The site on this target, a DUF2185 domain-containing protein from Bacillota, posed a problem of mixed chemistry. Aliphatic and aromatic side chains on its strands lay beside an acidic loop and the polar edges of short helices. A binder had to cover the greasy parts without stripping water from polar groups that it could not pair with.

Target sequence: MFKRNTRKKLNYTRDGFIKLDVRHLIDWDEPTGDGCIVSDMITKEGWKVGYMFRDEPNPDYPDSGWRFLKGDESNEYMSHASNHHVFKLNTVCNYDQDIIPYLTAPVGTHLIRTENDLFIVDDEQSGIVMSLQDR

Starting binder: MDEELRYFLFLVITMIQMMIRHLRRQIRRYRRRGERRKRREAEERLRILEEILEFLERFQRERFRGRRR

Modelled complex:
């Protein structure tokens, strides 16, 4: 189930991101870093996270391994890296606080939002689950 | 300059990795359904992305070699 904030009532940065008064919501002290990649559908269009997963962190960047999507991005949308941006995890938590309870999940975890705004493990048998084993 | 390049490489490499995984799922689906034309088209796109990824990962490793700061 895809959920969205009302766009007409939001303020935006010059780069088109929904403007936040970022509050400290999490402590992230993992040595690989706190970077993550987020679909612009969330940070510019106001959708809540619908799909999130944790990849092996990139050794050459401060990377938590977390990736956050709306969940139905088209192949064309995904083919443009410019439709996605790097954020700190705490910033993404400010965009969508529903993700916070799941951030300690181990590398390889894939989660999909349900109708009650809880996330459940996306079974690899569904054919939509990506895992680090498929690299 | 180096920080902007580092950011860009991280973003693009990660997006290509995600696209590759998505394509592999599509190829498995097309194989199950017997959609051979779509399967072959997706396999060609996959080959191209894998070549690009190998190049970018090598470039990133050679330029930034394990830096996380």
């Amino acid at each position: 189930m895809f959920k969205r904030n009302t766009r007409k009532k939001l303020n935006y940065t010059r780069d088109g991101f929904i403007k936040l008064d970022v509050r400290h919501l999490i402590d992230w002290d993992e040595p690989t870093g706190d970077g993550c990649i987020v679909s612009d559908m969330i940070t510019k269009e106001g959708w809540k996270v619908g799909y999130m997963f944790r990849d092996e962190p990139n050794p050459d960047y401060p990377d938590s391994g977390w990736r956050f999507l709306k969940g139905d991005e088209s192949n064309e949308y995904m083919s443009h890296a410019s439709n996605h941006h790097v954020f700190k995890l705490n910033t993404v938590c400010n965009y969508d606080q529903d993700i916070i309870p799941y951030l300690t999940a181990p590398v390889g975890t894939h989660l999909i939002r349900t109708e009650n705004d809880l996330f459940i493990v996306d079974d690899e048998q569904s054919g939509i689950v990506m895992s680090l084993q498929d690299r | 300059m180096d920080e902007e390049l580092r950011y860009f490489l991280f973003l693009v490499i990660t997006m290509i990795q995600m696209m590759i995984r998505h394509l592999r799922r599509q190829i498995r689906r097309y194989r199950r359904r017997g959609e051979r034309r779509k399967r072959r088209e997706a396999e060609e796109r996959l080959r191209i992305l894998e070549e690009i990824l190998e190049f970018l990962e090598r470039f990133q490793r050679e330029r930034f070699r394990g830096r996380r700061r």

The starting design laid its first helix across target I37, F53, L69 and V86, while its second helix and tail reached the loop around target D60. Each mutant was compared with the template, the best design up to that point. All structures and binding effects described here were predicted by computation, and none was measured.

## Mutant 1

Y7M, V12Y and R25F together were predicted to weaken binding greatly. No reliable pose emerged, so the new contacts were unknown. In the template, binder Y7 had rested against target Y61 and V86 and hydrogen-bonded to the V86 backbone, R25 had touched target M130, and V12 had only grazed target A81. Losing the tyrosine's ring and hydroxyl was one plausible cause.

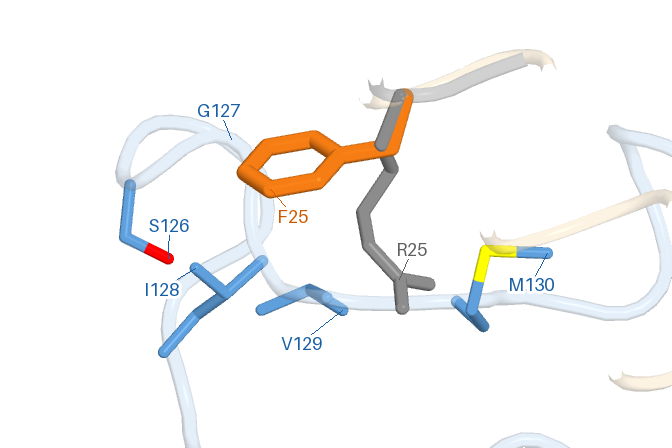
R25F near target I128, V129 and M130, with the mutant laid onto the earlier pose, the old side chain in gray, the new in orange and target residues in blue. In every panel, a dashed line is a polar contact in that particular model; the text goes by what most predictions agree on, which may be fewer bonds.

## Mutant 2

The predicted effect of R6H, V12T and R25Y was strongly negative. Binder H6 still hydrogen-bonded to target D60 but lost the arginine's contact with Y61. Y25 settled against target Y51, G71 and I112, and T12 made no lasting contact. The pose shifted, and binder F10 left target D63 and V86, so the tyrosine's new contacts may have come at the expense of packing farther along the helix.

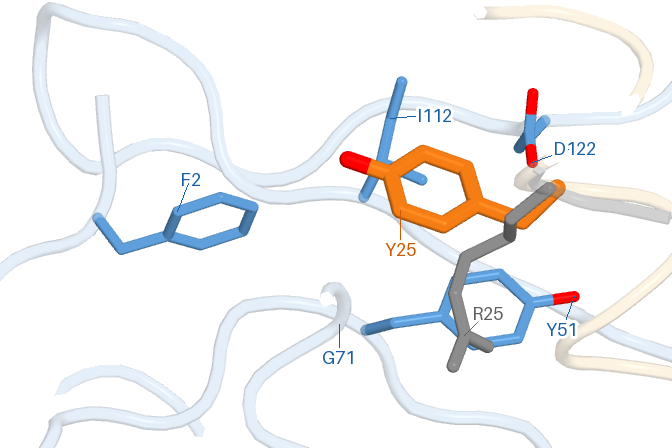
R25Y near target Y51, G71 and I112, with the old binder laid onto the new pose.

## Mutant 3

With R6V, T14Q and R68S, the binder was predicted to bind far more weakly. Its V6 scarcely reached target D60 and Y61, and S68 gave up the tail's contacts with target T32 and P59. Q14 met target I37 and R67, as threonine had, but the pose moved, perhaps because a longer side chain fitted poorly there.

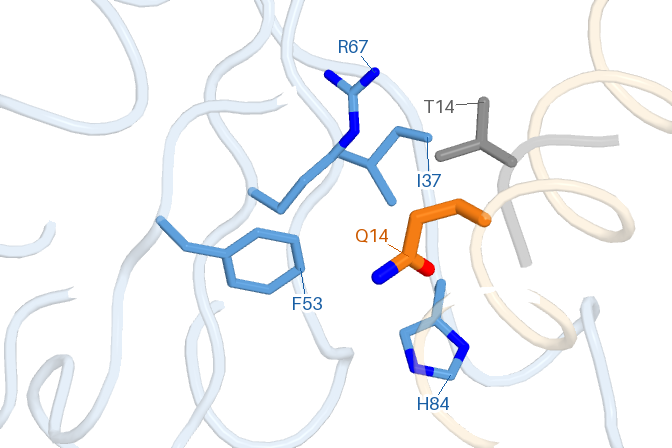
T14Q beside target I37, F53, R67 and H84.

## Mutant 4

R6K, L11M and R61K were predicted to be damaging. Binder K6 kept the contact with target Y61 but lost the hydrogen bond to the D60 backbone, and K61 lost a marginal touch on D60. In a shifted pose, M11 stayed on target I37 and H84, exchanging A81 for H85 and V86. The flexible methionine's wider reach apparently did not offset the losses.

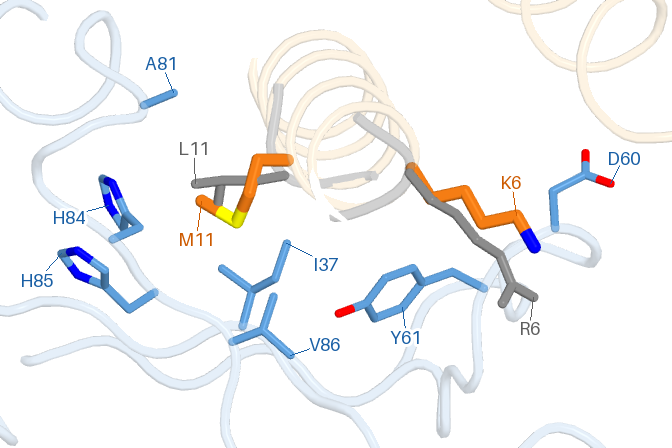
L11M and R6K with target I37, D60, Y61, H84 and V86.

## Mutant 5

L11F, T14G and R28H were predicted to strengthen binding. Binder F11 kept leucine's contacts with target I37, A81 and H84 and added V86, a largely nonpolar patch suited to a flat ring. G14 barely met target I37, and H28 made no steady contact. As the pose shifted, binder M18 moved off target F53 and onto I37 and R67, the former partners of T14.

Glycine usually costs helix stability, but here it may have made room for its neighbours, although no substitution was tested alone. This mutant became the template.

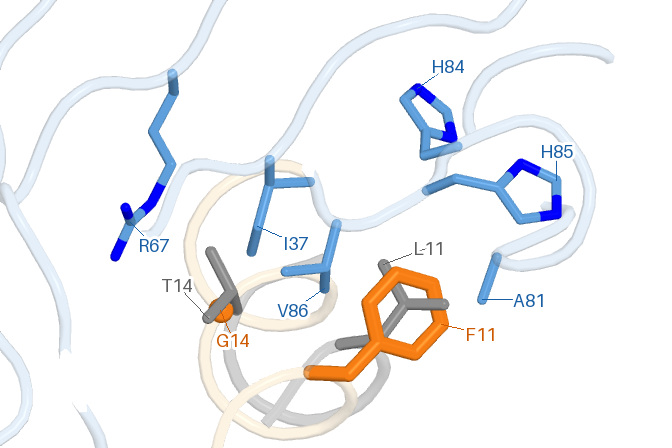
L11F and T14G among target I37, R67, A81, H84 and V86.

## Mutant 6

A large loss of binding was predicted for M15A, M19S and R25V. Binder A15 retained target A81 but no longer reached H84, S19 only brushed target M78 and S79, and V25 touched target Q125. Binder F11 also came off target I37. Shortening both methionines probably left this side of the helix underpacked.

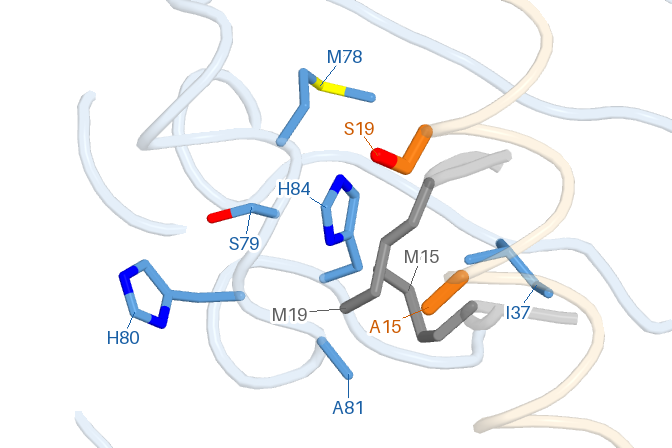
M15A and M19S facing target M78, S79, A81 and H84.

## Mutant 7

The mutant carrying F11K, M19K and Q60M was predicted to bind more weakly. In an altered pose, binder K11 hydrogen-bonded to the backbone of target H84 but abandoned I37 and V86, suggesting that a charged amine was a poor exchange for the ring. K19 made only glancing contacts, and M60 could not reproduce glutamine's hydrogen bond to target N58.

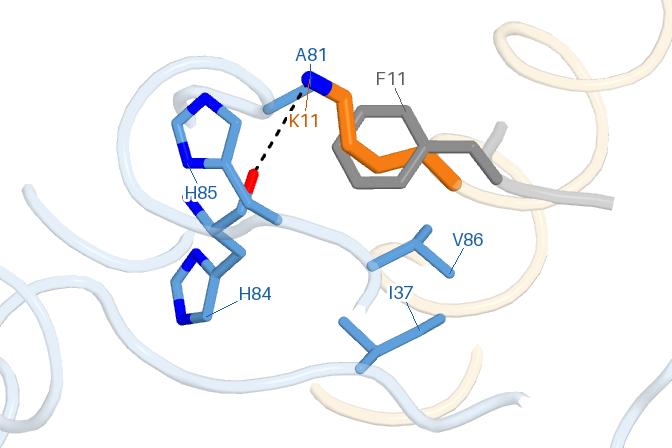
F11K beside target I37, A81, H84 and V86.

## Mutant 8

M15E, R25T and Q60M were predicted to be severely damaging. Binder E15 stayed against target A81 and H84 and even hydrogen-bonded to H84, but partly burying a carboxylate may have cost more than that bond returned. T25 touched target M130, and M60 again lacked the bond to target N58. Binder F11 and M18 also lost target I37 and L69, respectively.

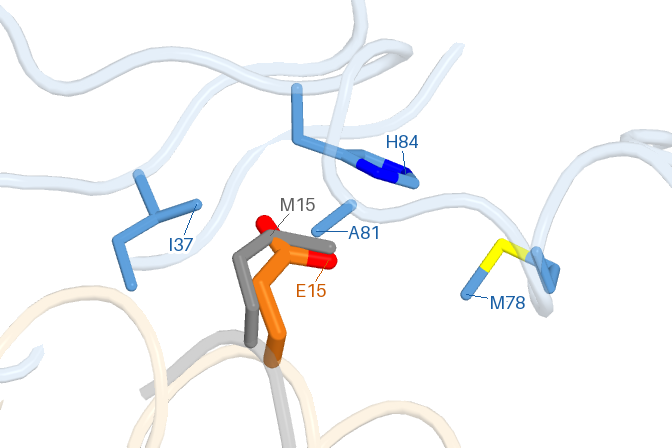
M15E with target I37, M78, A81 and H84.

## Mutant 9

R6I, I13Q and M15L were predicted to be advantageous. Binder I6 traded a salt bridge with target D60 for packing against D60 and Y61. Q13 hydrogen-bonded to target N58, which isoleucine had hardly touched, while L15 preserved the contacts with target A81 and H84. Elsewhere, binder Q17 gained a hydrogen bond to target R67 and M18 regained F53, though binder R21 lost its salt bridge with target D55.

Close packing and neutral hydrogen bonds seemed to outweigh the lost ion pairs. All three substitutions were carried into the new template.

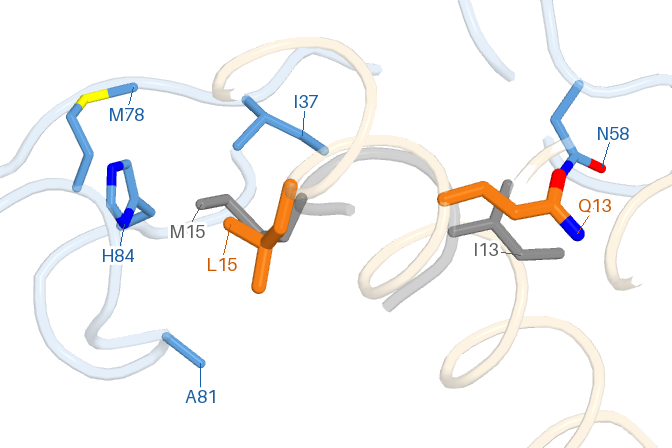
M15L and I13Q with target I37, N58, A81 and H84.

## Mutant 10

I6L, Q13K and R25F were predicted to weaken binding sharply. Binder L6 lost target Y61, and K13 lost the hydrogen bond to target N58. F25 lay against target Y51 and D122 but could not replace arginine's hydrogen bond to the G71 backbone. The bonds from binder Q17 to target R67 and from binder Q60 to target N58 also vanished, suggesting a broad loosening of polar contacts.

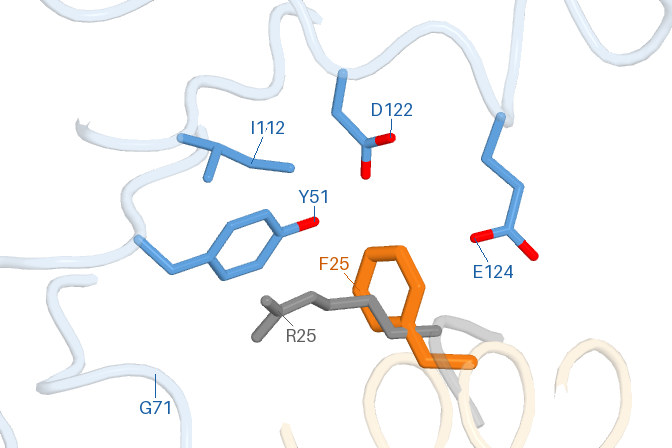
R25F near target Y51, G71, I112 and D122.

## Mutant 11

H22M, R45K and L46A were predicted to be tolerated, with little change in binding. Binder M22 gave up histidine's hydrogen bond to target N75, kept M78, and spread over L69 and G71 to E73, so packing may have compensated for the bond. Positions 45 and 46, on the binder's second helix, had little or no target contact before or after. The template was retained.

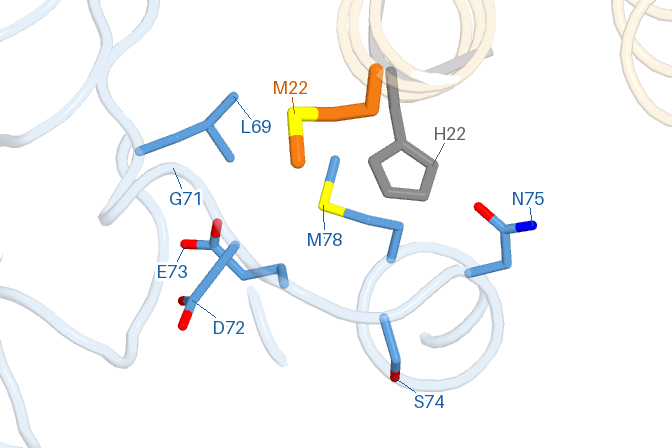
H22M among target L69, G71, E73, N75 and M78.

## Mutant 12

Predicted binding was essentially unchanged by M19Q, R21A and E51A. Binder Q19 kept target M78 but lost S79. A21 kept target F53 while losing Y51 and the hydrogen bond to H110, and binder position 51 remained clear of the target. The bond from binder Q13 to target N58 also disappeared, so these contacts appeared dispensable. The substitutions were not kept.

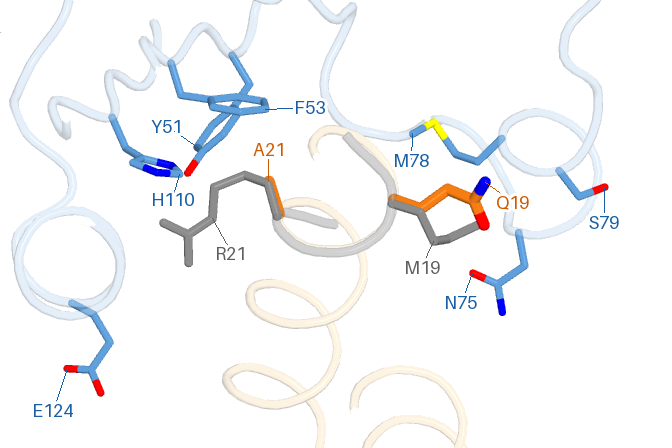
R21A and M19Q with target Y51, F53, M78, S79 and H110.

## Mutant 13

For F11W, M19L and R25D, the predicted effect was strongly negative. Binder W11 hydrogen-bonded to the backbone of target H84 and lay on H85 and V86, leaving I37 and A81. L19 kept only target S79, and D25 made no steady contact. The indole may have been too large, since the pose shifted and binder I6, Y7 and F10 each lost a partner in the target's acidic loop.

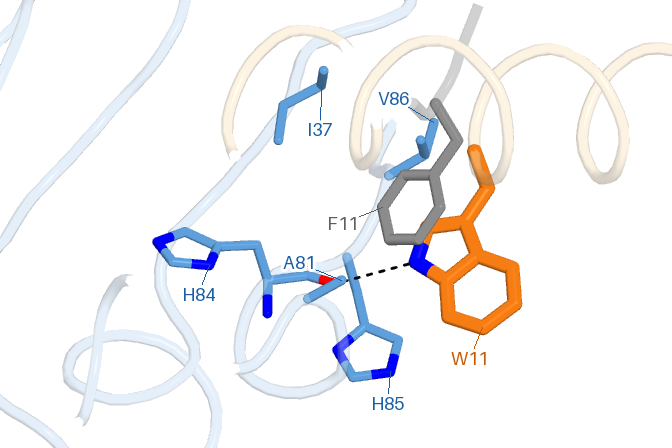
F11W beside target I37, A81, H84, H85 and V86.

## Mutant 14

F10A, F11L and R25K were predicted to weaken binding drastically, and no dependable pose was found. In the template, binder F10 had nestled among target I37, N58, Y61, D63 and V86, with F11 also covering I37 and V86, while R25 bonded to the target G71 backbone. Removing both rings probably dismantled the hydrophobic centre of the interface.

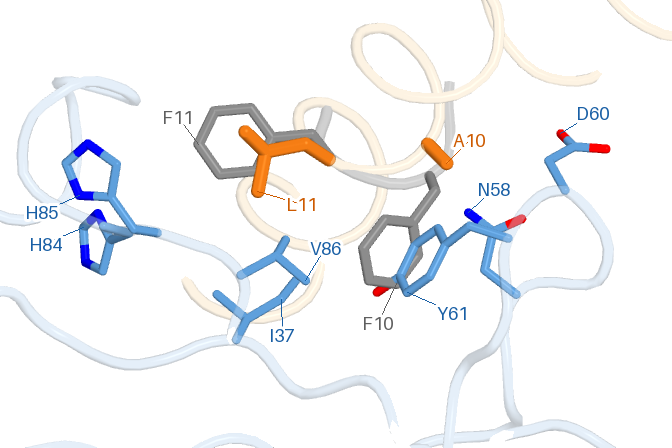
F10A and F11L with target I37, N58, Y61, H84 and V86.

## Mutant 15

With L9Y, F11L and M18A, the design was predicted to bind much more weakly. Binder Y9 found no steady partner, and L11 lost target V86. A18 retained only target F53, leaving I37, R67, L69 and H84. The pose shifted, and binder Q17 lost its hydrogen bond to target R67. With glycine already at binder position 14, alanine at 18 probably left a hollow.

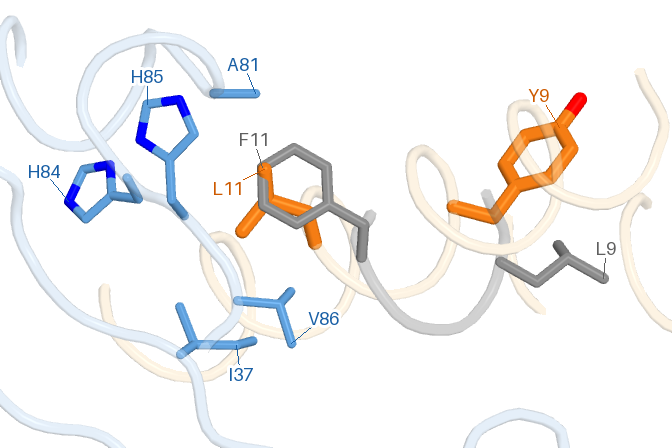
F11L and L9Y, with target I37, A81, H84 and V86.

## Mutant 16

M18Q, Q26D and Q60A were predicted to be highly damaging. No trustworthy pose was obtained, so any explanation rested on the template. Glutamine put a polar amide where binder M18 had lain against target I37, F53 and L69. The other substitutions removed the amides that had hydrogen-bonded from binder Q26 to target N75 and from binder Q60 to target N58 and D60.

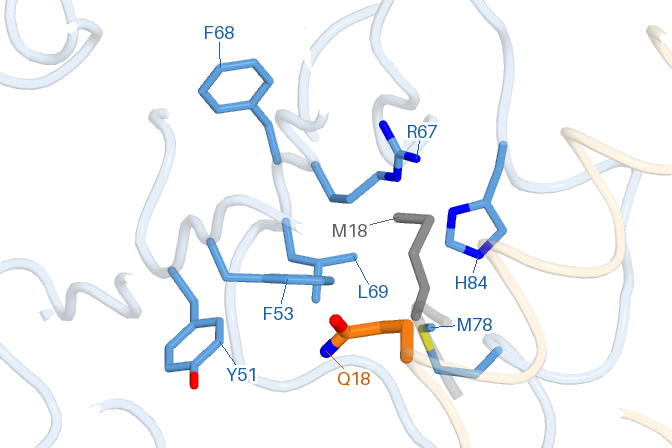
M18Q among target F53, R67, L69, M78 and H84.

## What the target wanted

The best design was mutant 9, which combined R6I, L11F, I13Q, T14G, M15L and R28H. It was predicted to bind far more tightly than the start, with a confidently modelled interface.

Final binder: MDEELIYFLFFVQGLIQMMIRHLRRQIHRYRRRGERRKRREAEERLRILEEILEFLERFQRERFRGRRR

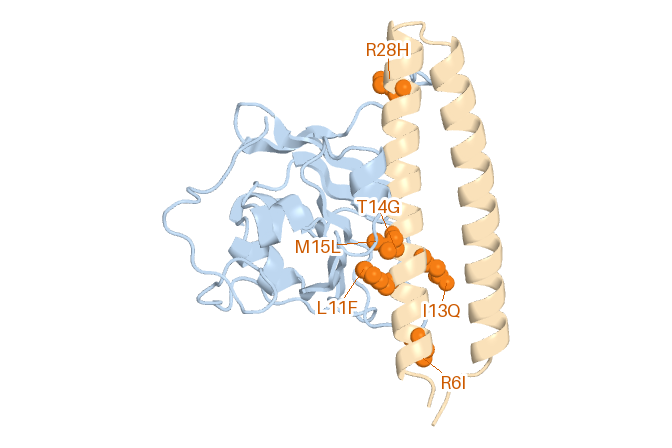
The final complex, with the target in pale blue, the binder in pale orange and side chains that differ from the start as orange spheres.

Because substitutions always came in groups, preferences at single positions remained inferences. The predictions favored a hydrophobic stripe on the binder's first helix: I6 and Y7 against target Y61, F10 and F11 over target I37 and V86, L15 against target A81 and H84, and M18 across target I37, F53 and L69. A glycine at binder position 14 accompanied this arrangement.

Around that stripe, they favored glutamines at binder positions 17, 26 and 60 to pair with target R67, N75 and N58, respectively. Binder R25 was best left alone, since every mutant that replaced it fared much worse, even though its own contacts varied between templates. Binder positions 19, 21 and 22 accepted some change. The changes to avoid, by these predictions, were charged or polar groups at binder positions 11, 15 and 18, tryptophan at 11, and alanine at 10, 15 or 18.